Target, thioredoxin from Harpellales: MSKLVAVNSVEEFHKVVNEGELVVVDFYAKWCGPCRLMMPKVEKFSKEFDTVKFIKVDVDENETIASSVGISAMPTFKFYKGGNIIDEVVGVNPGQLKTKIIEYMD

Starting binder, a minibinder of 83 residues: DREEVRELIERLEEVQEELREEGLLNEEDAENMEKFFRWLRRRVTRRAEVEDQVRRYVRHSFPENTREEVEEILERFEEVLRQ

The two are predicted to dock like this:
Amino acid sequence: MSKLVAVNSVEEFHKVVNEGELVVVDFYAKWCGPCRLMMPKVEKFSKEFDTVKFIKVDVDENETIASSVGISAMPTFKFYKGGNIIDEVVGVNPGQLKTKIIEYMD
Amino acid sequence: DREEVRELIERLEEVQEELREEGLLNEEDAENMEKFFRWLRRRVTRRAEVEDQVRRYVRHSFPENTREEVEEILERFEEVLRQ
């Protein structure tokens, strides 16, 4: 069972990323081939790293969030801790994504 | 330059339409790529970024095409990107 949760409002997004623990945010679009390639890998990581919060944000349905965060490429994975972006991974880089999850989960 | 990027994307869209008409891109993949170009127009202001994103998109977005066909598609876009 995937623990990757869709977020569809500015209010919910800000609430989740400000909870203090590590949040990995998958910014994607349905038309985006590379995003579709990465989705099952992120779903797997969400089960494997069950102490880390994983959310996804569809940039077409959430243009305000995508613009305010400054998303210019897809997929983009933003790492939030304490309400602040502390890192990112861009594109199809599942190894890099996993390494950074492990680095920041402590 | 936003004008330079806009002109580049227009030329890339022409390539995409040619590939659709030739049958090398199916209708769904062509439609998705139209959305990708719309995204680029709205979000990207640098030529180098457009080039990088287009190359990455082409390599990972056409599951119905053979490896040889994907390389052909990439070369068609490269003819524009290298200008």

The site surrounds the target's Trp31-Cys32-Gly33-Pro34 segment, part of thioredoxin's classic active-site motif. Beside it, a loop from Ile71 to Met74 offers backbone groups for hydrogen bonding. Val59, Leu37 and Val92 add nonpolar surface, while Arg36, Glu63 and Ser67 supply polar side chains. The binder meets this surface mainly with its second and third helices.

Nothing here has been measured: every structure and every outcome is a prediction. Each mutant is compared with the baseline, the best design up to that point.

## Mutant 1

The swap p.Gln53Val alters the binder's third helix, where Gln53 hydrogen-bonds to the backbone of the target's Ser72 and rests against Ala73. The calculation strongly disfavors it, and no reliable binding pose emerges. Valine is short and cannot hydrogen-bond through its side chain, so it probably leaves the loop's backbone without a partner.

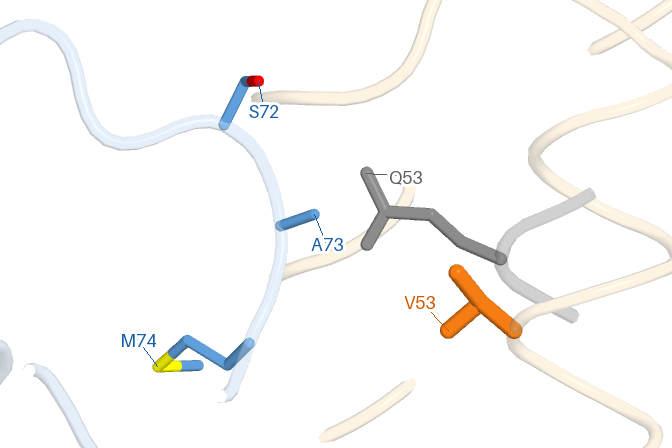
The swap p.Gln53Val beside Ser72, Ala73 and Met74, with the old side chain gray, the new one orange and target residues blue. These views use one predicted model apiece and draw its polar contacts as dashes; the text counts only contacts that most of the models share.

## Mutant 2

In the second helix, p.Arg43Leu replaces an arginine that hydrogen-bonds to the target's Ser67 and to the backbone of Ile71. This mutant is heavily disfavored and cannot be placed on the target with confidence. Leucine can make neither bond, a likely cost on this polar stretch of the site.

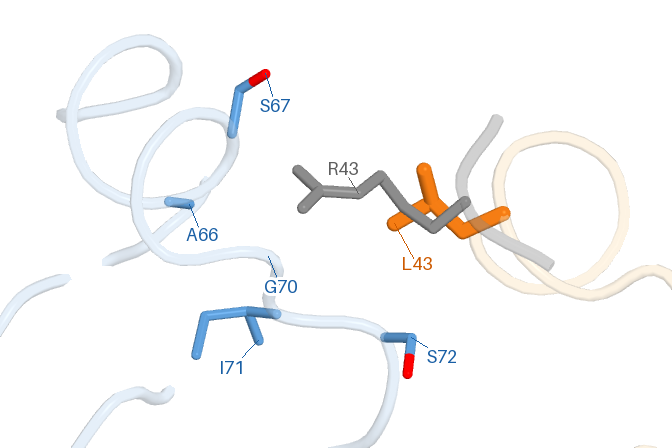
The swap p.Arg43Leu near the target's Ser67, Ile71 and Ser72.

## Mutant 3

Three swaps come together in p.Asn32Ile/p.Phe36Tyr/p.Ser61Leu. The binder's Asn32 and Phe36 lie against the target's Trp31, while Ser61, in a loop, grazes Gly33, Pro34 and Arg36. The combination is sharply disfavored by the calculation, and its pose is uncertain. Added bulk near the active-site segment may be responsible, though no single swap can be blamed.

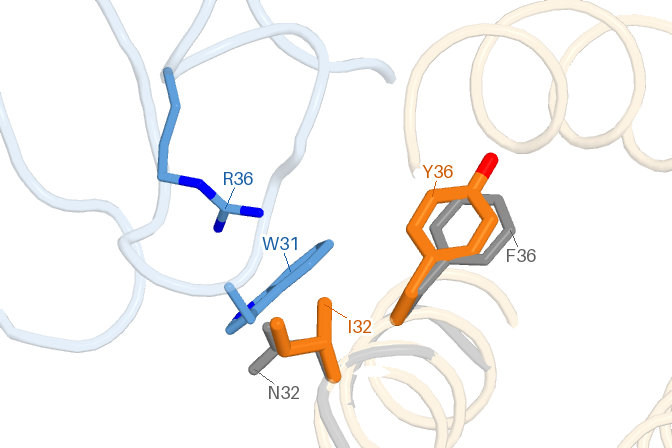
The swaps p.Asn32Ile/p.Phe36Tyr near the target's Trp31 and Arg36, overlaid on the baseline pose.

## Mutant 4

With p.Gln53Arg, the glutamine touching the target's Ser72 backbone and Ala73 becomes longer and positively charged. The result is strongly disfavored, with no dependable model of the complex. Arginine donates hydrogen bonds readily, so that ability alone seems insufficient; size and neutrality may matter too.

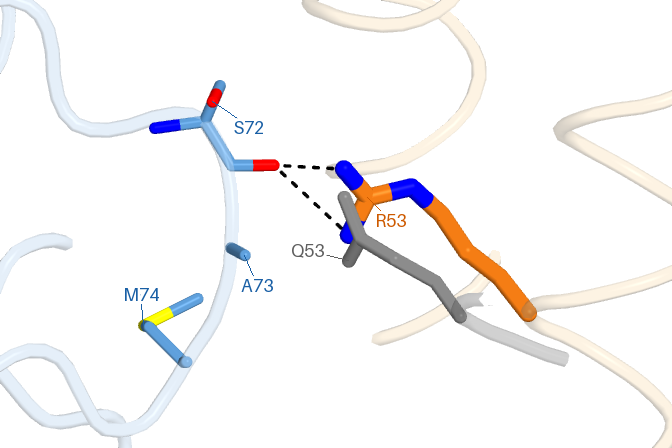
The swap p.Gln53Arg beside the target's Ser72, Ala73 and Met74.

## Mutant 5

The binder's Arg42, in the second helix, forms a salt bridge with the target's Glu63, and p.Arg42Met removes its charge. The calculation is essentially indifferent, and the baseline stays. Met42 makes no lasting contact with the target. The bridge appears dispensable, as exposed ion pairs often are when water competes for both partners.

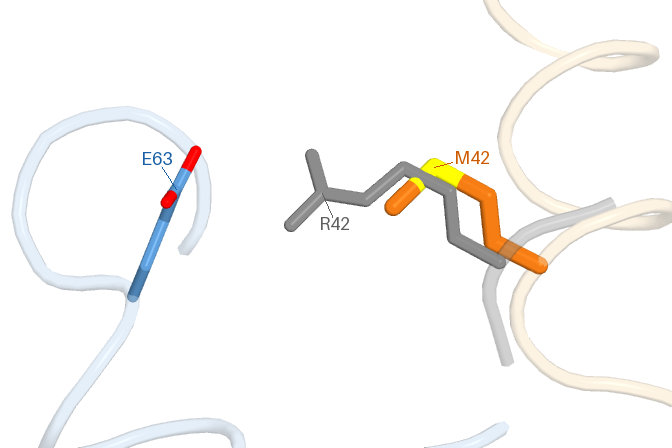
The swap p.Arg42Met opposite the target's Glu63.

## Mutant 6

In the third helix, p.His60Leu changes a residue that sits against the target's Pro34, Leu37 and Val92. It is neither favored nor disfavored to any clear degree, so His60 remains. Leu60 covers the same residues, which suggests that this nonpolar patch needs covering but has no particular need of histidine's polar ring.

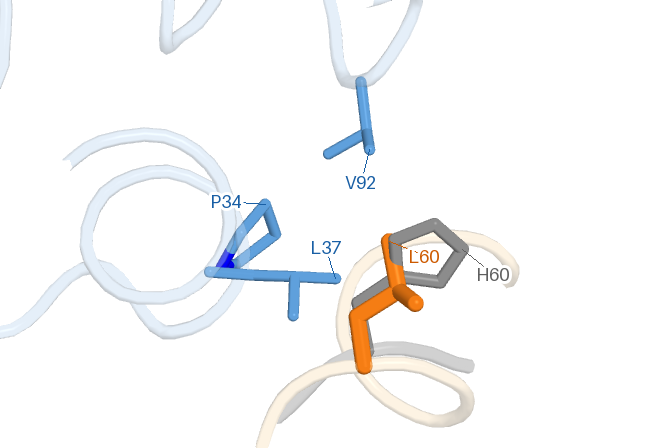
The swap p.His60Leu against the target's Pro34, Leu37 and Val92.

## Mutant 7

The mutant p.Phe36Glu/p.Glu49Lys/p.Tyr57Leu touches both interface helices. Phe36 leans on the target's Trp31, and Glu49 only brushes Ser72 and Ala73. Tyr57 hydrogen-bonds to the Trp31 backbone and contacts Trp31, Cys32 and Pro34. The calculation disfavors the set by a wide margin and finds no convincing pose. A charge against the tryptophan ring and the loss of tyrosine's hydroxyl are both plausible causes, inseparable here from the charge reversal at 49.

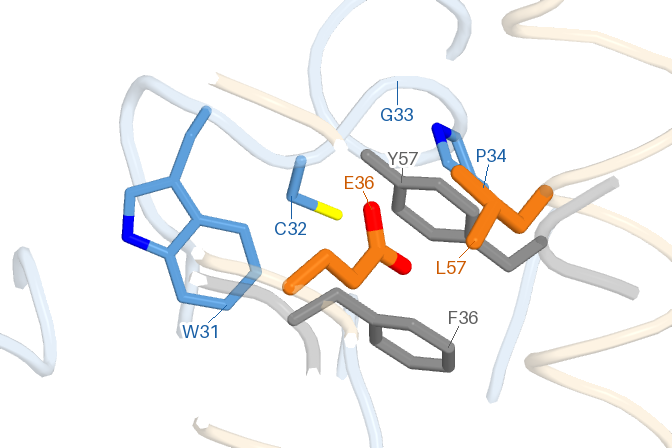
The swaps p.Phe36Glu/p.Tyr57Leu beside the target's Trp31, Cys32, Gly33 and Pro34.

## Mutant 8

On its own, p.Ser61Arg enlarges the loop residue that skims the target's Gly33, Pro34 and Arg36. It is strongly disfavored, and the binder's placement becomes unreliable. A lightly touching residue can still have little room: arginine may crowd the active-site segment or be repelled by the target's Arg36.

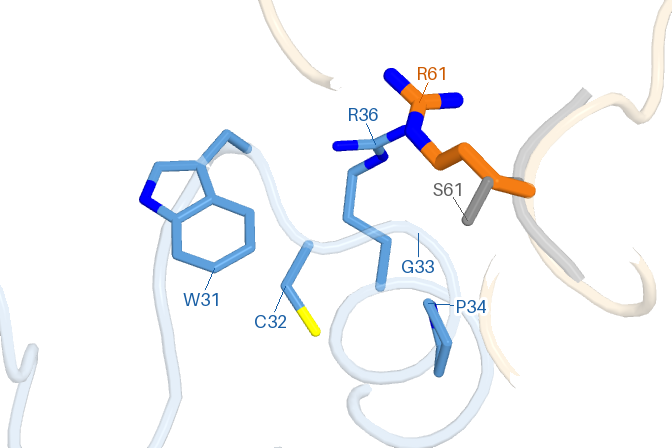
The swap p.Ser61Arg near the target's Gly33, Pro34 and Arg36, overlaid on the baseline pose.

## Mutant 9

Leucine enters three positions in p.Phe36Leu/p.Thr45Leu/p.Gln53Leu. Phe36 contacts the target's Trp31, the loop residue Thr45 has no regular partner on the target, and Gln53 bonds to the Ser72 backbone. The calculation heavily disfavors this mutant, leaving its pose unresolved. Losing the amide at 53 could be enough, judging from the valine mutant, but the other swaps may contribute.

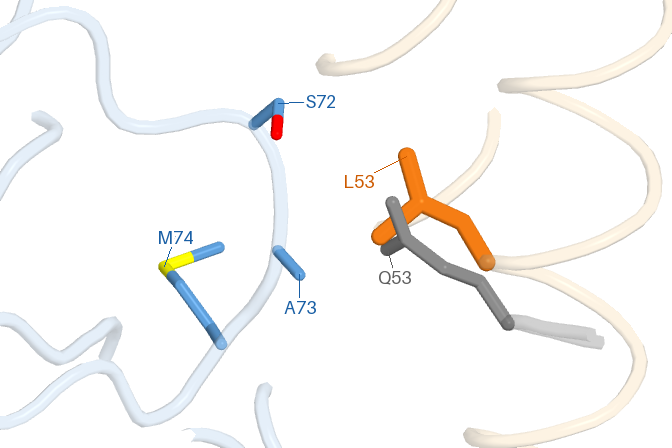
The swap p.Gln53Leu beside the target's Ser72, Ala73 and Met74.

## Mutant 10

The swaps p.Asn32Gly/p.Trp39Ile/p.Arg43Ser all shrink side chains in the second helix. Asn32 touches the target's Trp31, and Arg43 bonds to Ser67 and Ile71. Trp39 nestles among Trp31, Val59, Ile71, Ser72 and Met74 and hydrogen-bonds to the Ser72 backbone. Together they are strongly disfavored, with no trustworthy complex. Isoleucine probably cannot fill the space of an indole ring, although the lost arginine and a helix-weakening glycine offer other explanations.

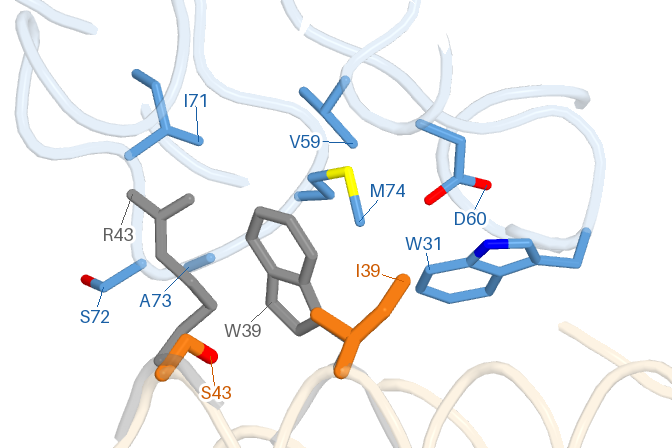
The swaps p.Trp39Ile/p.Arg43Ser near the target's Trp31, Val59, Ile71 and Met74, overlaid on the baseline pose.

## Mutant 11

With p.Arg42Ile, a branched nonpolar residue replaces the arginine paired with the target's Glu63. The calculation shows no real preference, and the baseline is kept. Like methionine, Ile42 has no persistent target contact, again suggesting that the interface can manage without this salt bridge.

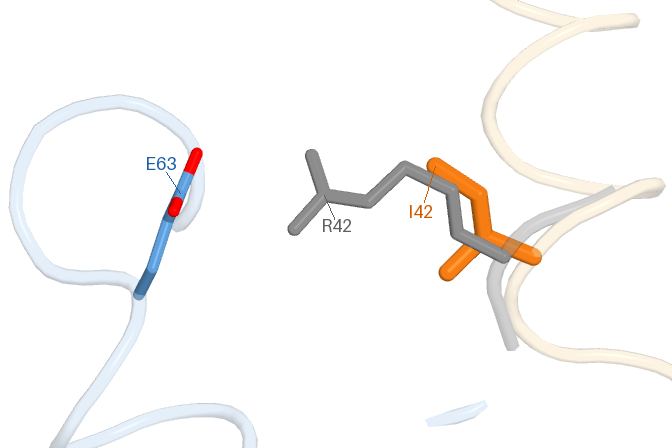
The swap p.Arg42Ile opposite the target's Glu63.

## Mutant 12

In p.Lys35Arg/p.Gln53Ser/p.Ser61Phe, the affected residues are Lys35, which lies along the target's Trp31; Gln53, which meets Ser72 and Ala73; and Ser61, at the edge of Gly33 and Pro34. The mutant is sharply disfavored and yields no reliable pose. Serine may be too short at 53 and phenylalanine too large at 61, while the effect of Arg35 cannot be separated out.

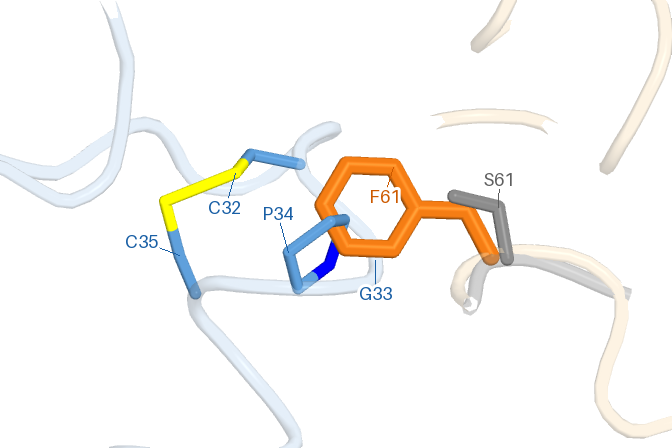
The swap p.Ser61Phe near the target's Cys32, Gly33 and Pro34, overlaid on the baseline pose.

## Mutant 13

The swap p.Gln53Asp puts a shorter, acidic residue in place of the glutamine bonded to the target's Ser72 backbone. The calculation strongly disfavors it and cannot settle on a pose. Aspartate has less reach and cannot donate a hydrogen bond when charged. Taken with valine and arginine, it points to a need for a neutral polar group at glutamine's length.

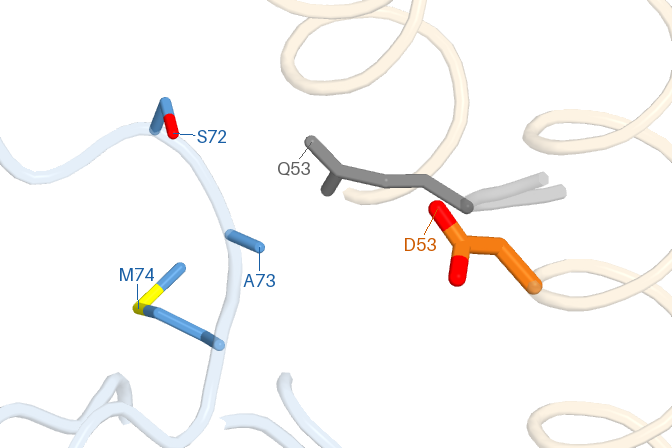
The swap p.Gln53Asp beside the target's Ser72, Ala73 and Met74.

## Mutant 14

The mutant p.Trp39Ser/p.Arg43Trp/p.Gln53Val replaces three binder residues that hydrogen-bond to the backbone of the target's Ile71 or Ser72; Trp39 also spans the surface from Trp31 to Met74. It is disfavored by a large margin, without a credible pose. Val53 is very costly even alone, so the result says little about the other two swaps.

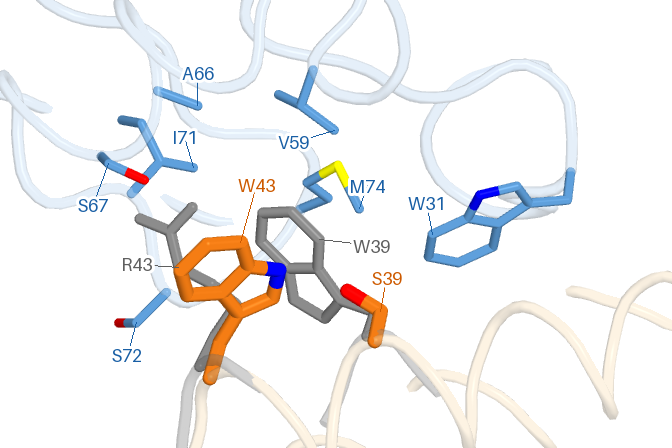
The swaps p.Trp39Ser/p.Arg43Trp near the target's Trp31, Ser67, Ile71 and Met74, overlaid on the baseline pose.

## Mutant 15

A larger aromatic ring arrives with p.Phe36Trp, where phenylalanine rests on the target's Trp31. The calculation comes out heavily against it, and no well-defined complex results. The space beside Trp31 is probably too confined for a rigid double ring.

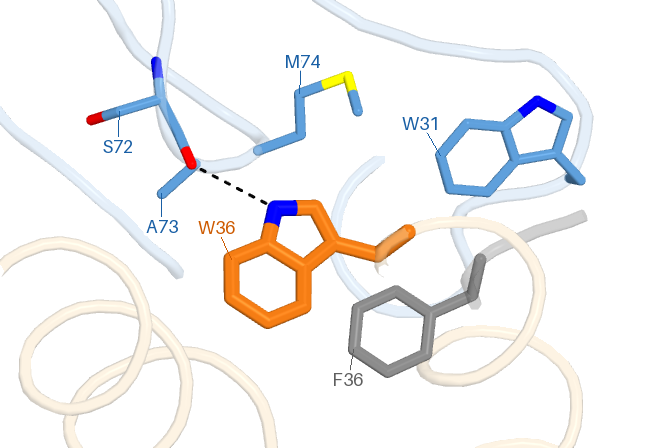
The swap p.Phe36Trp near the target's Trp31, Ser72, Ala73 and Met74.

## Mutant 16

The swap p.Arg42Lys changes the shape of the positive side chain paired with the target's Glu63. It is favored by the calculation and becomes the baseline. Lys42 keeps the salt bridge. Since removing that bridge makes little difference, the contacts do not explain the gain; lysine may simply fit this position more comfortably while still meeting the glutamate.

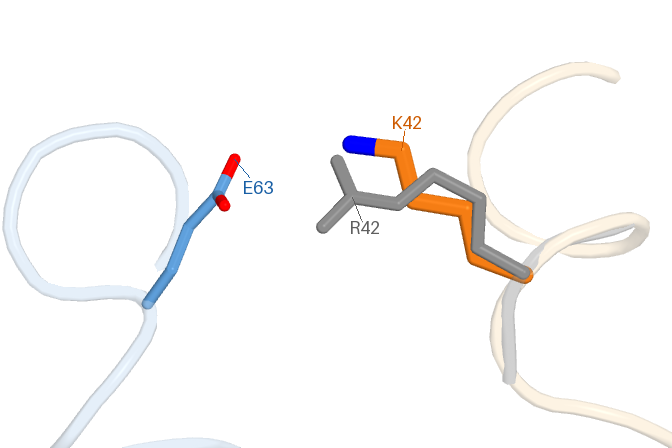
The swap p.Arg42Lys opposite the target's Glu63.

## Mutant 17

On the baseline carrying Lys42, p.Phe36Met exchanges the ring against the target's Trp31 for a flexible, sulfur-containing chain. The calculation strongly favors it, and Met36 is carried forward.

Met36 still lies on Trp31, but contacts shift elsewhere. The binder's Trp39 gains contact with Ala73 and gives up its hydrogen bond to Ser72, which the binder's Val44 now touches. Gln53 releases Ser72 and Ala73 and bonds to the Met74 backbone instead. A slimmer, adaptable side chain probably lets the helices settle better against the target's loop, consistent with the poor result for bulky tryptophan.

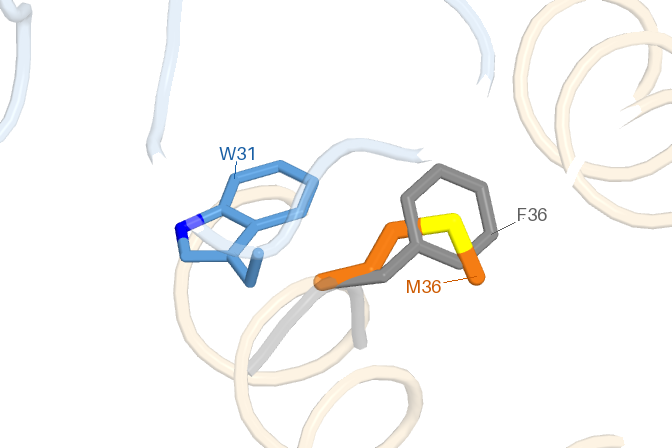
The swap p.Phe36Met against the target's Trp31.

## Mutant 18

The next mutant is p.Asn32Asp/p.Tyr57Gln/p.His60Tyr. In the baseline, Asn32 and Tyr57 both touch the target's Trp31, Tyr57 also bonds to its backbone, and His60 covers Pro34, Leu37 and Val92. The set is favored by the calculation, and all three swaps join the baseline.

Asp32 stays against Trp31 and adds a salt bridge to the target's Arg36. Gln57 hydrogen-bonds to the backbones of Trp31 and Gly33, and Tyr60 covers the same patch as histidine. The binder's Ser61 gains a bond to the Gly33 backbone, while Arg56 loses contact with Gly91. Better polar pairing around the active site is a plausible reason, but no swap can be credited individually.

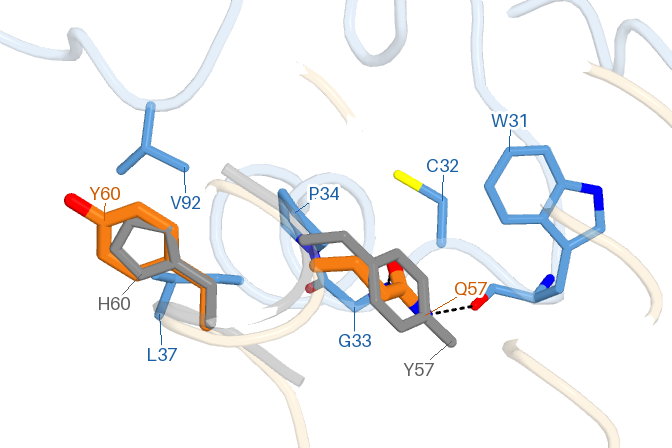
The swaps p.Tyr57Gln/p.His60Tyr near the target's Trp31, Gly33, Pro34, Leu37 and Val92.

## Mutant 19

With p.Gln57Leu, a nonpolar side chain of similar size replaces the amide bonded to the target's Trp31 and Gly33 backbones. The calculation disfavors it, so Gln57 stays. Leu57 only grazes Pro34, and the binder's Ser61 loses its bond to Gly33. New contacts from the binder's Arg43 to Ser67 and Arg56 to Gly91 apparently do not compensate, suggesting that position 57 serves best as a hydrogen-bonding partner.

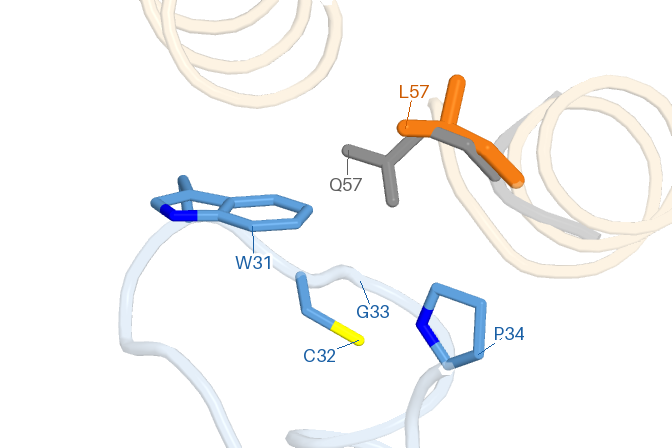
The swap p.Gln57Leu beside the target's Trp31, Cys32, Gly33 and Pro34.

## The whole interface

The best design overall is mutant 18: DREEVRELIERLEEVQEELREEGLLNEEDAEDMEKMFRWLRKRVTRRAEVEDQVRRQVRYSFPENTREEVEEILERFEEVLRQ

It carries p.Asn32Asp/p.Phe36Met/p.Arg42Lys/p.Tyr57Gln/p.His60Tyr. The calculation strongly favors it over the starting binder and models its interface with confidence.

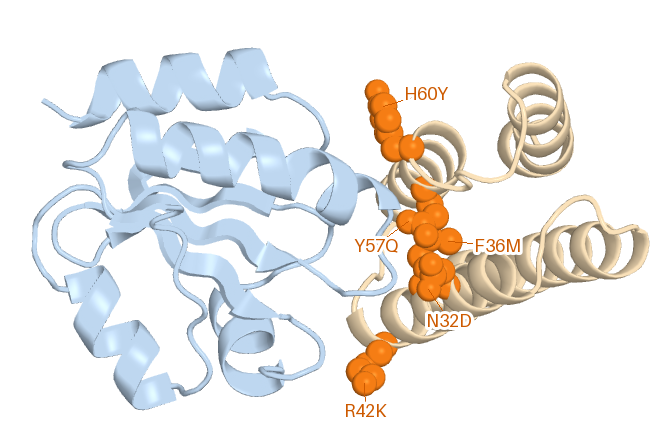
The final complex, with the target pale blue, the binder pale orange and side chains that differ from the start shown as orange spheres.

The predictions favor a binder that surrounds the target's Trp31 without crowding it. Flexible, nonpolar methionine suits binder position 36, flanked by Lys35 and by Asp32, which also pairs with the target's Arg36. Trp39 spans the surface from Trp31 to Met74 and appears central, although it is never swapped alone.

Along the target's exposed backbone, the predictions favor well-fitted polar groups: Gln53 toward Met74, Gln57 toward Trp31 and Gly33, and a small Ser61 toward Gly33. The binder's Arg56 also bonds to the Met74 backbone, and Glu49 to Ser72. Position 60 covers Pro34, Leu37 and Val92 and accepts varied ring or aliphatic side chains. Lysine is preferred at 42, opposite Glu63, though the charge is optional.

The swaps to avoid, by these predictions, are tryptophan at 36, arginine at 61, leucine at 57, and nonpolar or charged replacements for Gln53. Leucine at 43 is also strongly disfavored in the starting binder, even though Arg43 is not among the final model's steady contacts.